Substitutions in a minibinder against type-5 uracil-DNA glycosylase

The starting design was a 63-residue minibinder that laid two helices against its target, type-5 uracil-DNA glycosylase. All structures and binding effects here were computed, not measured.

Target: MDKLSQFEETIPSCRLCPRLVTFREKVVPKPKFEDETYWRKPVPGFGDTKGWLLILGLAPAPHGGNRTGRLFTGDLSAKFLINALYETGFANQRTSEYRNDGLILTGCFMTAVVKCVPPNNKPLPKEVLVCSSTYLHKEISLLKNLKAVLCLGHLAYDAYFSYMRTIGEFKKVPFKFGLKVSFDAYPKLYASYHPSPQNTNTGKLKSEDFIHLLERIKSDRKTLI

Starting design: QYTKEEKREALREFSKAIRAMLDEFLEKGTSEESREKWRQRANKLADLYKQGNYEEMLEFIKQ

Folding the sequences together gives this model.
Amino acid sequence: MDKLSQFEETIPSCRLCPRLVTFREKVVPKPKFEDETYWRKPVPGFGDTKGWLLILGLAPAPHGGNRTGRLFTGDLSAKFLINALYETGFANQRTSEYRNDGLILTGCFMTAVVKCVPPNNKPLPKEVLVCSSTYLHKEISLLKNLKAVLCLGHLAYDAYFSYMRTIGEFKKVPFKFGLKVSFDAYPKLYASYHPSPQNTNTGKLKSEDFIHLLERIKSDRKTLI
Amino acid sequence: QYTKEEKREALREFSKAIRAMLDEFLEKGTSEESREKWRQRANKLADLYKQGNYEEMLEFIKQ
């Protein structure tokens, strides 16, 4: 087992953020999931530990990752994202329904800035700083082939910049879909809207636009020396 | 009260301390007692930083 996989196994036992511990353990199941045993723990990253692309969300969803124990698994956001990863060669299947459903990521790794589901999908600034300085920092350091980071949503992008301020001085760039920022000696930074139903059902984020962004990220990598 | 440079240095010291506490915790093993000490120390440090109590934070790190 490689070092990143071993490190990810330490995440589910974390109890650093009391507010988040209480909330994740008390999430009320949706009626359709009332007979399931929810994960209710910090959610580790998953994917290709030798990958060059980090796909970064803000935090687990209450009935997605907090239910299933795997990010972007078992909800509509997962369906949109994983289908696009399949179309672009990053995933072996179009679906993400549960741990051990056969999903394999190639070339990319997925994680979140904050590993525990927060109330109202809003982690506190101190929770972002503690969790990213602890776990995200280590995950990034262990991704030895990392060339690019794709932030999913404005809040994930802001949280990633908060983390970046802990390791260096970086010029702030306003969020927009398709953003690309190059940093000296650091992975290229990209941003998208989050693939939530609010964005995908309204057409704010279209599957073809997200696929085009992924293809551009792949194209940019091929021209890097 | 604090300059931009002082705030930036406080953030770097906070982040460095949090990273060191993870490494120490993983080295000492995962007993419930060790985990509780790690949790309490991380929370105190985070509270001091967010309150802007940088002098107290720096003293706390030395402990």

The binder's first helix rested Leu11, Phe14, Ile18 and Leu22 on a target surface that included Leu129, Ser133, Thr134 and Phe7. Its second helix followed the target's loop from Ser13 to Leu16, and its Asp47 formed a salt bridge with target Lys126. Each candidate was compared with its parent, the best design up to that point.

1. In terms of predicted binding, lysine 50 to asparagine, in the second helix, was a large step backward from the parent. The lysine had only grazed target Pro125 and Lys126. Asparagine settled against Lys126, but binder Arg8 lost its packing with target Glu169, so the cost may have arisen elsewhere in the interface.

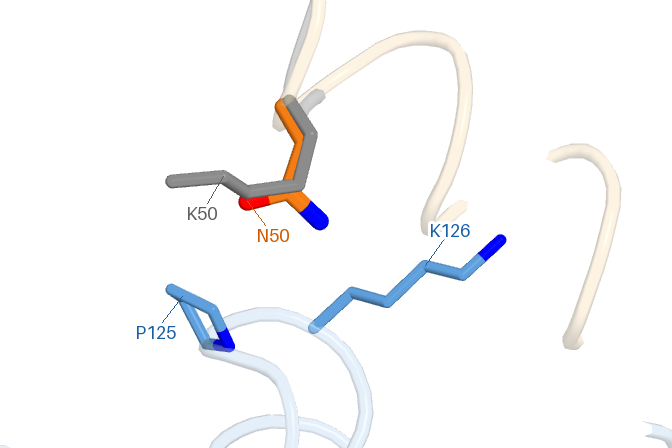
Lysine 50 to asparagine beside target Pro125 and Lys126, with the old side chain gray, the new one orange and target residues blue. Dashes in these pictures mark polar contacts in a single prediction; only those that persist from model to model count as bonds in the text.

2. Relative to the parent, alanine 42 to threonine, in the second helix, made the modelled interaction stronger. Alanine had scarcely reached target Leu16, whereas threonine rested against it, probably because its branched side chain filled a small gap. This candidate became the parent.

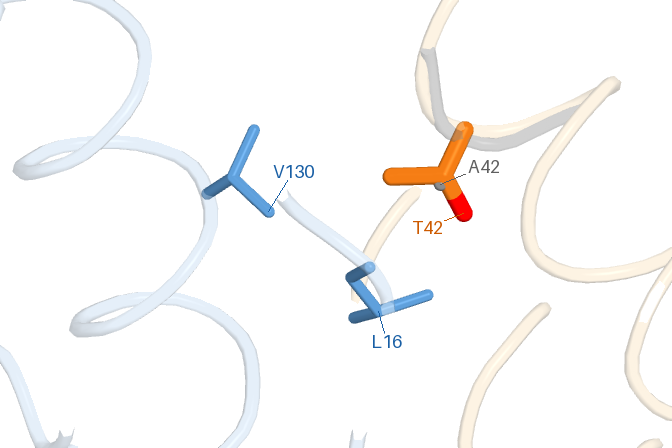
Alanine 42 to threonine, with target Leu16 and Val130.

3. Consider arginine 19 to glutamine, in the first helix. Predicted affinity was sharply lowered. Arginine had lain against target His137 and hydrogen-bonded to Thr166. The shorter, neutral glutamine gave no reliable pose, so there were no new contacts to interpret.

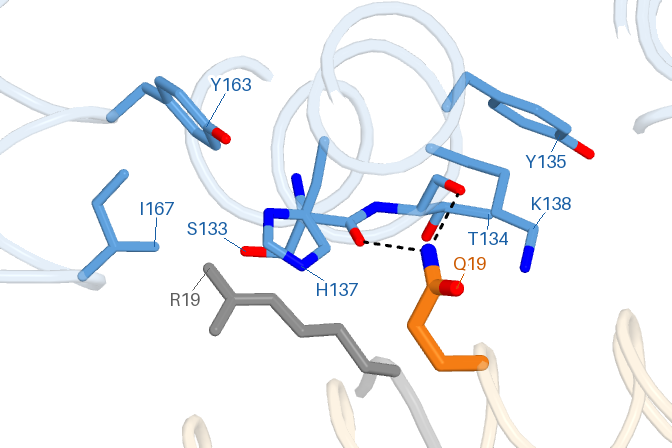
Arginine 19 to glutamine, near target Thr134, His137 and Lys138.

4. Asparagine 43 to histidine, in the second helix, appeared highly detrimental to computed binding. A hydrogen bond to the backbone of target Leu16 gave way to ring packing against Pro18, and binder Arg35 lost its bond to the backbone of target Ser13. A looser hold on that loop may have been the cause.

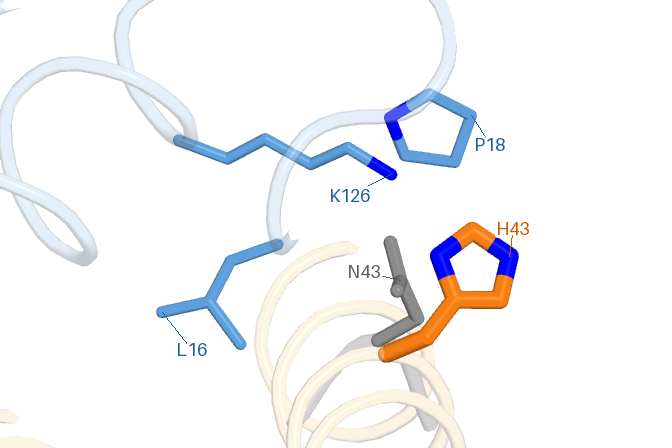
Asparagine 43 to histidine, with target Leu16, Pro18 and Lys126.

5. Where isoleucine 18 was changed to histidine, in the first helix, expected affinity fell steeply. Isoleucine had sat against target Ser133 and Thr134. With the more polar ring, the binder could not be placed with confidence, which left the reason uncertain.

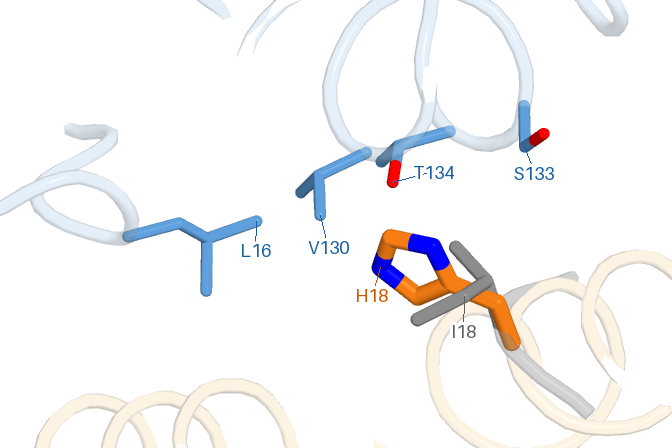
Isoleucine 18 to histidine, laid onto the parent's pose near target Val130, Ser133 and Thr134.

6. In terms of predicted binding, tryptophan 38 to glutamine, in the second helix, was neither a clear gain nor a loss. Both side chains leaned on target Leu16, suggesting that this contact did not need a large aromatic ring. The parent kept its tryptophan.

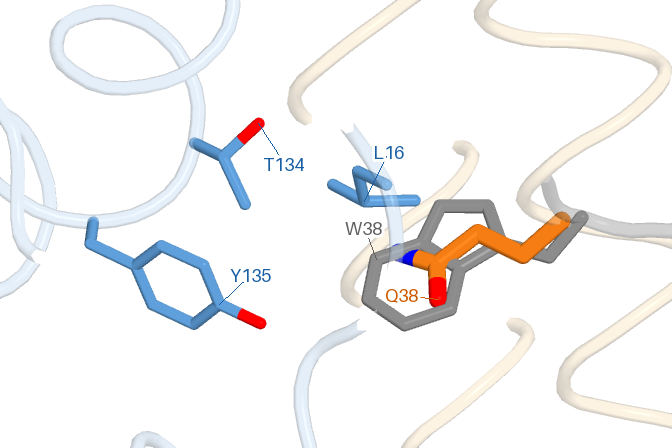
Tryptophan 38 to glutamine, with target Leu16, Thr134 and Tyr135.

7. Relative to the parent, isoleucine 18 to histidine, arginine 19 to glutamine and lysine 50 to methionine together made the modelled interaction much stronger. Histidine kept target Ser133 and Thr134 and added Val130, while glutamine only brushed the surface. Methionine spread its flexible, nonpolar chain over target Pro125, Lys126 and Leu129. Binder Ser15 gained a hydrogen bond to target His137, although binder Asp23 lost its salt bridge with target Lys138. The first two substitutions had each fared badly alone, and methionine was never tried alone, so the credit belonged to the combination. All three were carried forward in the new parent.

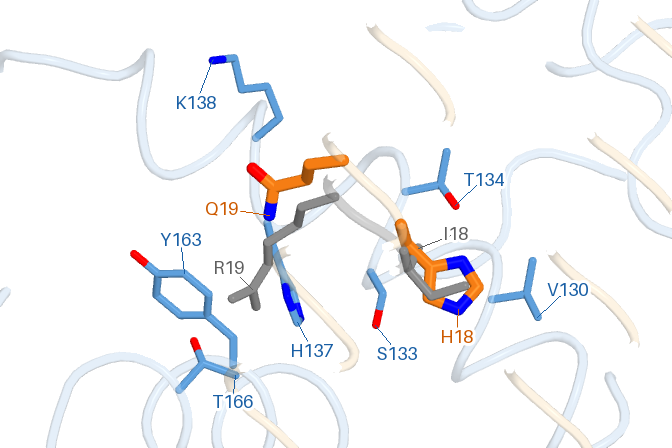
Arginine 19 to glutamine and isoleucine 18 to histidine, near target Val130, Ser133, Thr134 and His137.

8. Consider serine 15 to threonine and histidine 18 to phenylalanine in the first helix, with arginine 39 to aspartate in the second. Computed affinity was greatly lowered. Threonine lost the hydrogen bond to target His137, phenylalanine missed Val130, and aspartate paired with Lys126 where arginine had lain on Leu16. The whole pose changed, and no single substitution could be blamed.

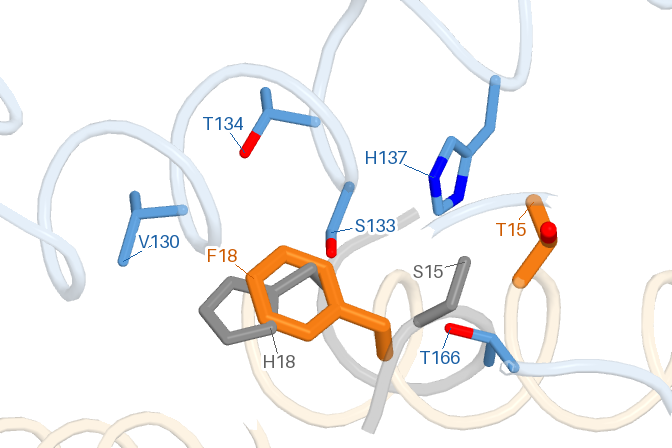
Histidine 18 to phenylalanine and serine 15 to threonine, near target Ser133, Thr134 and His137.

9. Serine 15 to tyrosine, tryptophan 38 to lysine and asparagine 43 to glutamine together appeared very harmful to predicted binding. Tyrosine traded the bond to target His137 for one to Ser132, lysine left target Leu16 without finding a steady partner, and glutamine bonded to both target Lys126 and the Leu16 backbone. Packing against target Phe7 and Val130 also diminished. The added hydrogen bonds perhaps could not repay the lost nonpolar contact.

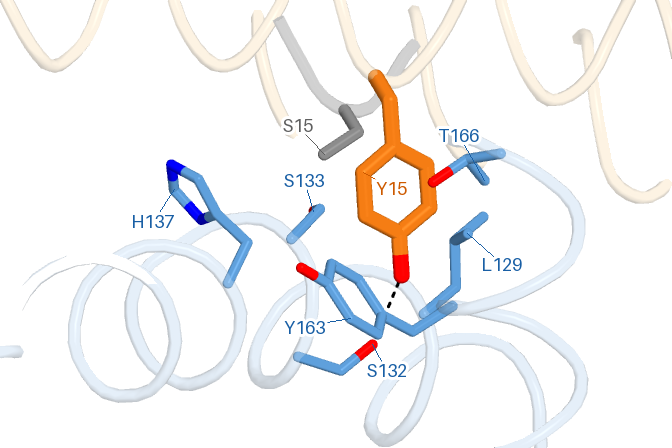
Serine 15 to tyrosine, near target Ser132, Ser133, His137 and Thr166.

10. Where phenylalanine 14 to leucine, histidine 18 to methionine and methionine 50 to glutamate were combined, expected affinity was roughly preserved. On the first helix, leucine retained only target Leu129 and methionine only Ser133. Glutamate lay along target Lys126 and bonded to its backbone, which may have offset the reduced packing. The parent stayed.

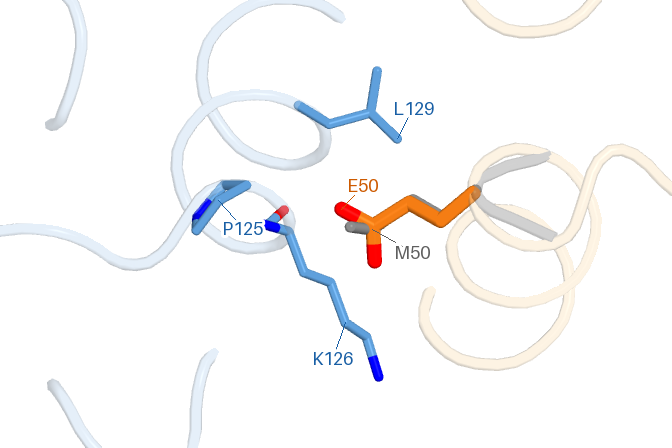
Methionine 50 to glutamate, with target Pro125, Lys126 and Leu129.

11. In terms of modelled binding, leucine 11 to tyrosine, arginine 39 to isoleucine and asparagine 43 to tyrosine were together a major setback. On the first helix, binder Tyr11 kept target Thr166 but lost Arg165. Isoleucine still met target Leu16, while binder Tyr43 exchanged a hydrogen bond to target Lys126 for packing against Cys17, Pro18 and Lys126. The bond to target His137 also vanished. The bulky rings may have unsettled the fit, though neither was tested alone.

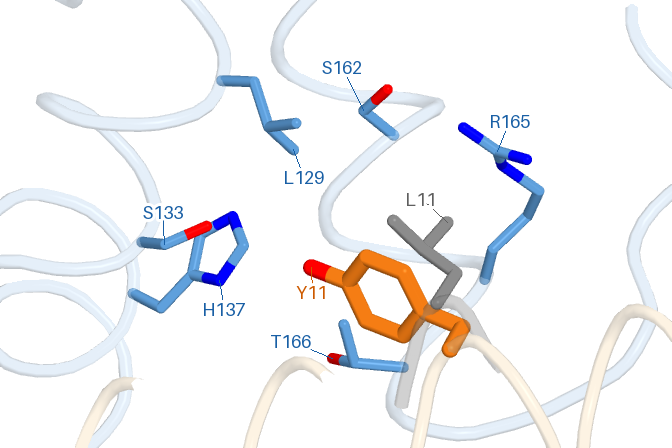
Leucine 11 to tyrosine, near target Leu129, Arg165 and Thr166.

12. Relative to the parent, tyrosine 49 to leucine, in the second helix, made the predicted interaction much weaker. Tyrosine had covered target Leu129, but leucine met Thr166 instead. Binder His18 left target Val130 and hydrogen-bonded to Ser133 and Thr134. The broad tyrosine ring had plausibly helped to seat both helices.

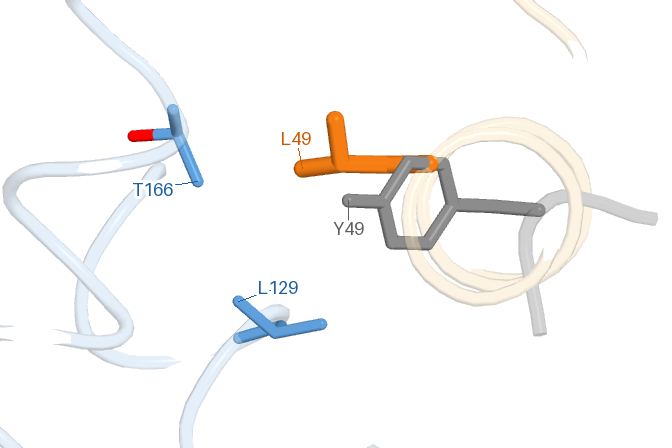
Tyrosine 49 to leucine, with target Leu129 and Thr166.

13. Consider arginine 35 to glutamate, in the second helix. Computed affinity dropped far below the parent's. Arginine had hydrogen-bonded to the backbone of target Ser13, whereas glutamate merely skimmed Ser13 and Arg15, and contacts along the first helix rearranged. Being shorter and unable to donate that bond, glutamate probably released an anchor on the loop.

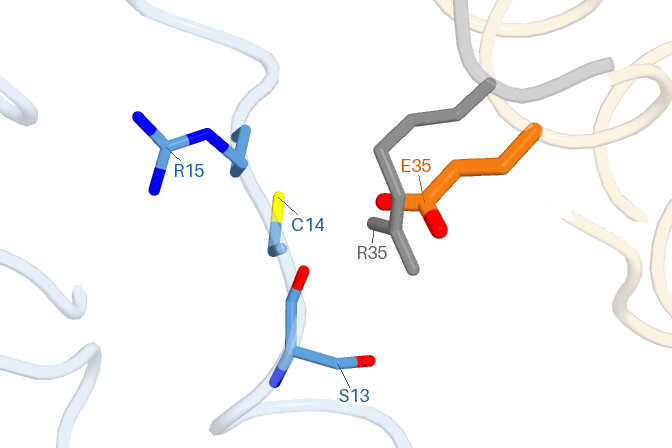
Arginine 35 to glutamate, with target Ser13, Cys14 and Arg15.

14. Asparagine 43 to histidine, now on the current parent, appeared inconsequential for predicted binding. Histidine preserved the hydrogen bond to target Lys126, nestled against it and added a bond to the Leu16 backbone. Unlike in candidate 4, binder Arg35 kept its hold on the loop, which may explain the tolerance. The substitution was not retained.

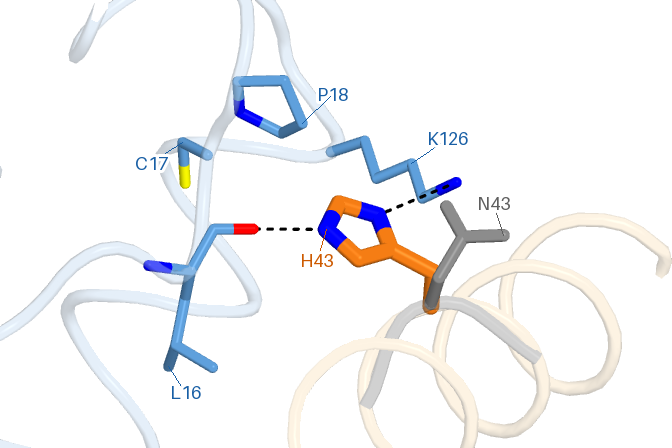
Asparagine 43 to histidine, with target Leu16, Cys17, Pro18 and Lys126.

15. Where tyrosine 49 was changed to lysine, expected affinity slipped a long way. No dependable pose emerged to explain it, but a charged, flexible chain was presumably a poor replacement for a ring lying on target Leu129.

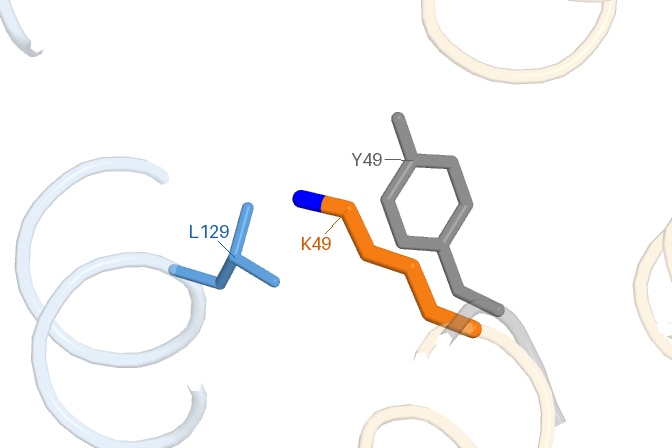
Tyrosine 49 to lysine, laid onto the parent's pose beside target Leu129.

16. In terms of computed binding, threonine 42 to alanine was about level with the parent. Threonine had pressed against target Leu16 and Val130, while alanine hardly reached Leu16. Binder Ser15 lost its bond to target His137, but binder His18 gained one to target Thr134, possibly in compensation. Threonine was kept.

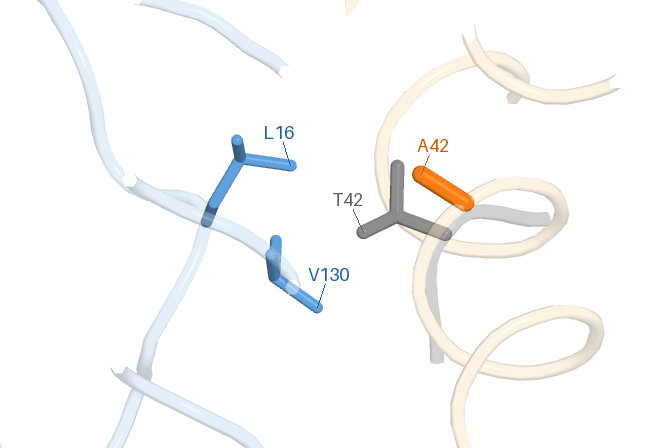
Threonine 42 to alanine, with target Leu16 and Val130.

The best design was candidate 7, with predicted binding far better than at the start. It carried isoleucine 18 to histidine, arginine 19 to glutamine, alanine 42 to threonine and lysine 50 to methionine.

Final design: QYTKEEKREALREFSKAHQAMLDEFLEKGTSEESREKWRQRTNKLADLYMQGNYEEMLEFIKQ

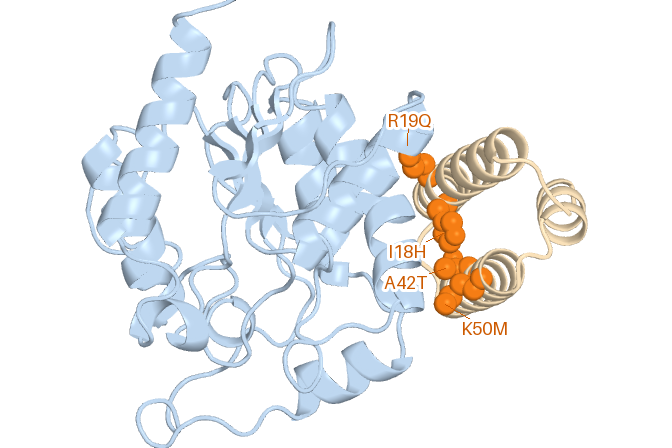
The final complex, with the target pale blue, the binder pale orange and side chains that differ from the start as orange spheres.

So what did this target want? The predictions most clearly favored an aromatic ring at binder position 49, over target Leu129, and a long hydrogen-bond donor at 35, reaching the backbone of target Ser13. They favored binder His18, Gln19 and Met50 as a set, with histidine and methionine covering the target from Pro125 to Thr134. Binder Leu22, Leu26 and Asp47 supplied nonpolar packing and a salt bridge, but were never varied.

Around target Leu16, the preferences depended on context. Binder Thr42 helped early and was dispensable later, position 38 accepted glutamine, and position 43 accepted histidine only in the later parent. The predictions argued against leucine or lysine at 49, glutamate at 35, asparagine at 50, and introducing His18 or Gln19 alone. Larger side chains at 11 and 15 also fared poorly, though only combinations tested them. Overall, the predictions favored keeping both helices well seated over simply adding hydrogen bonds.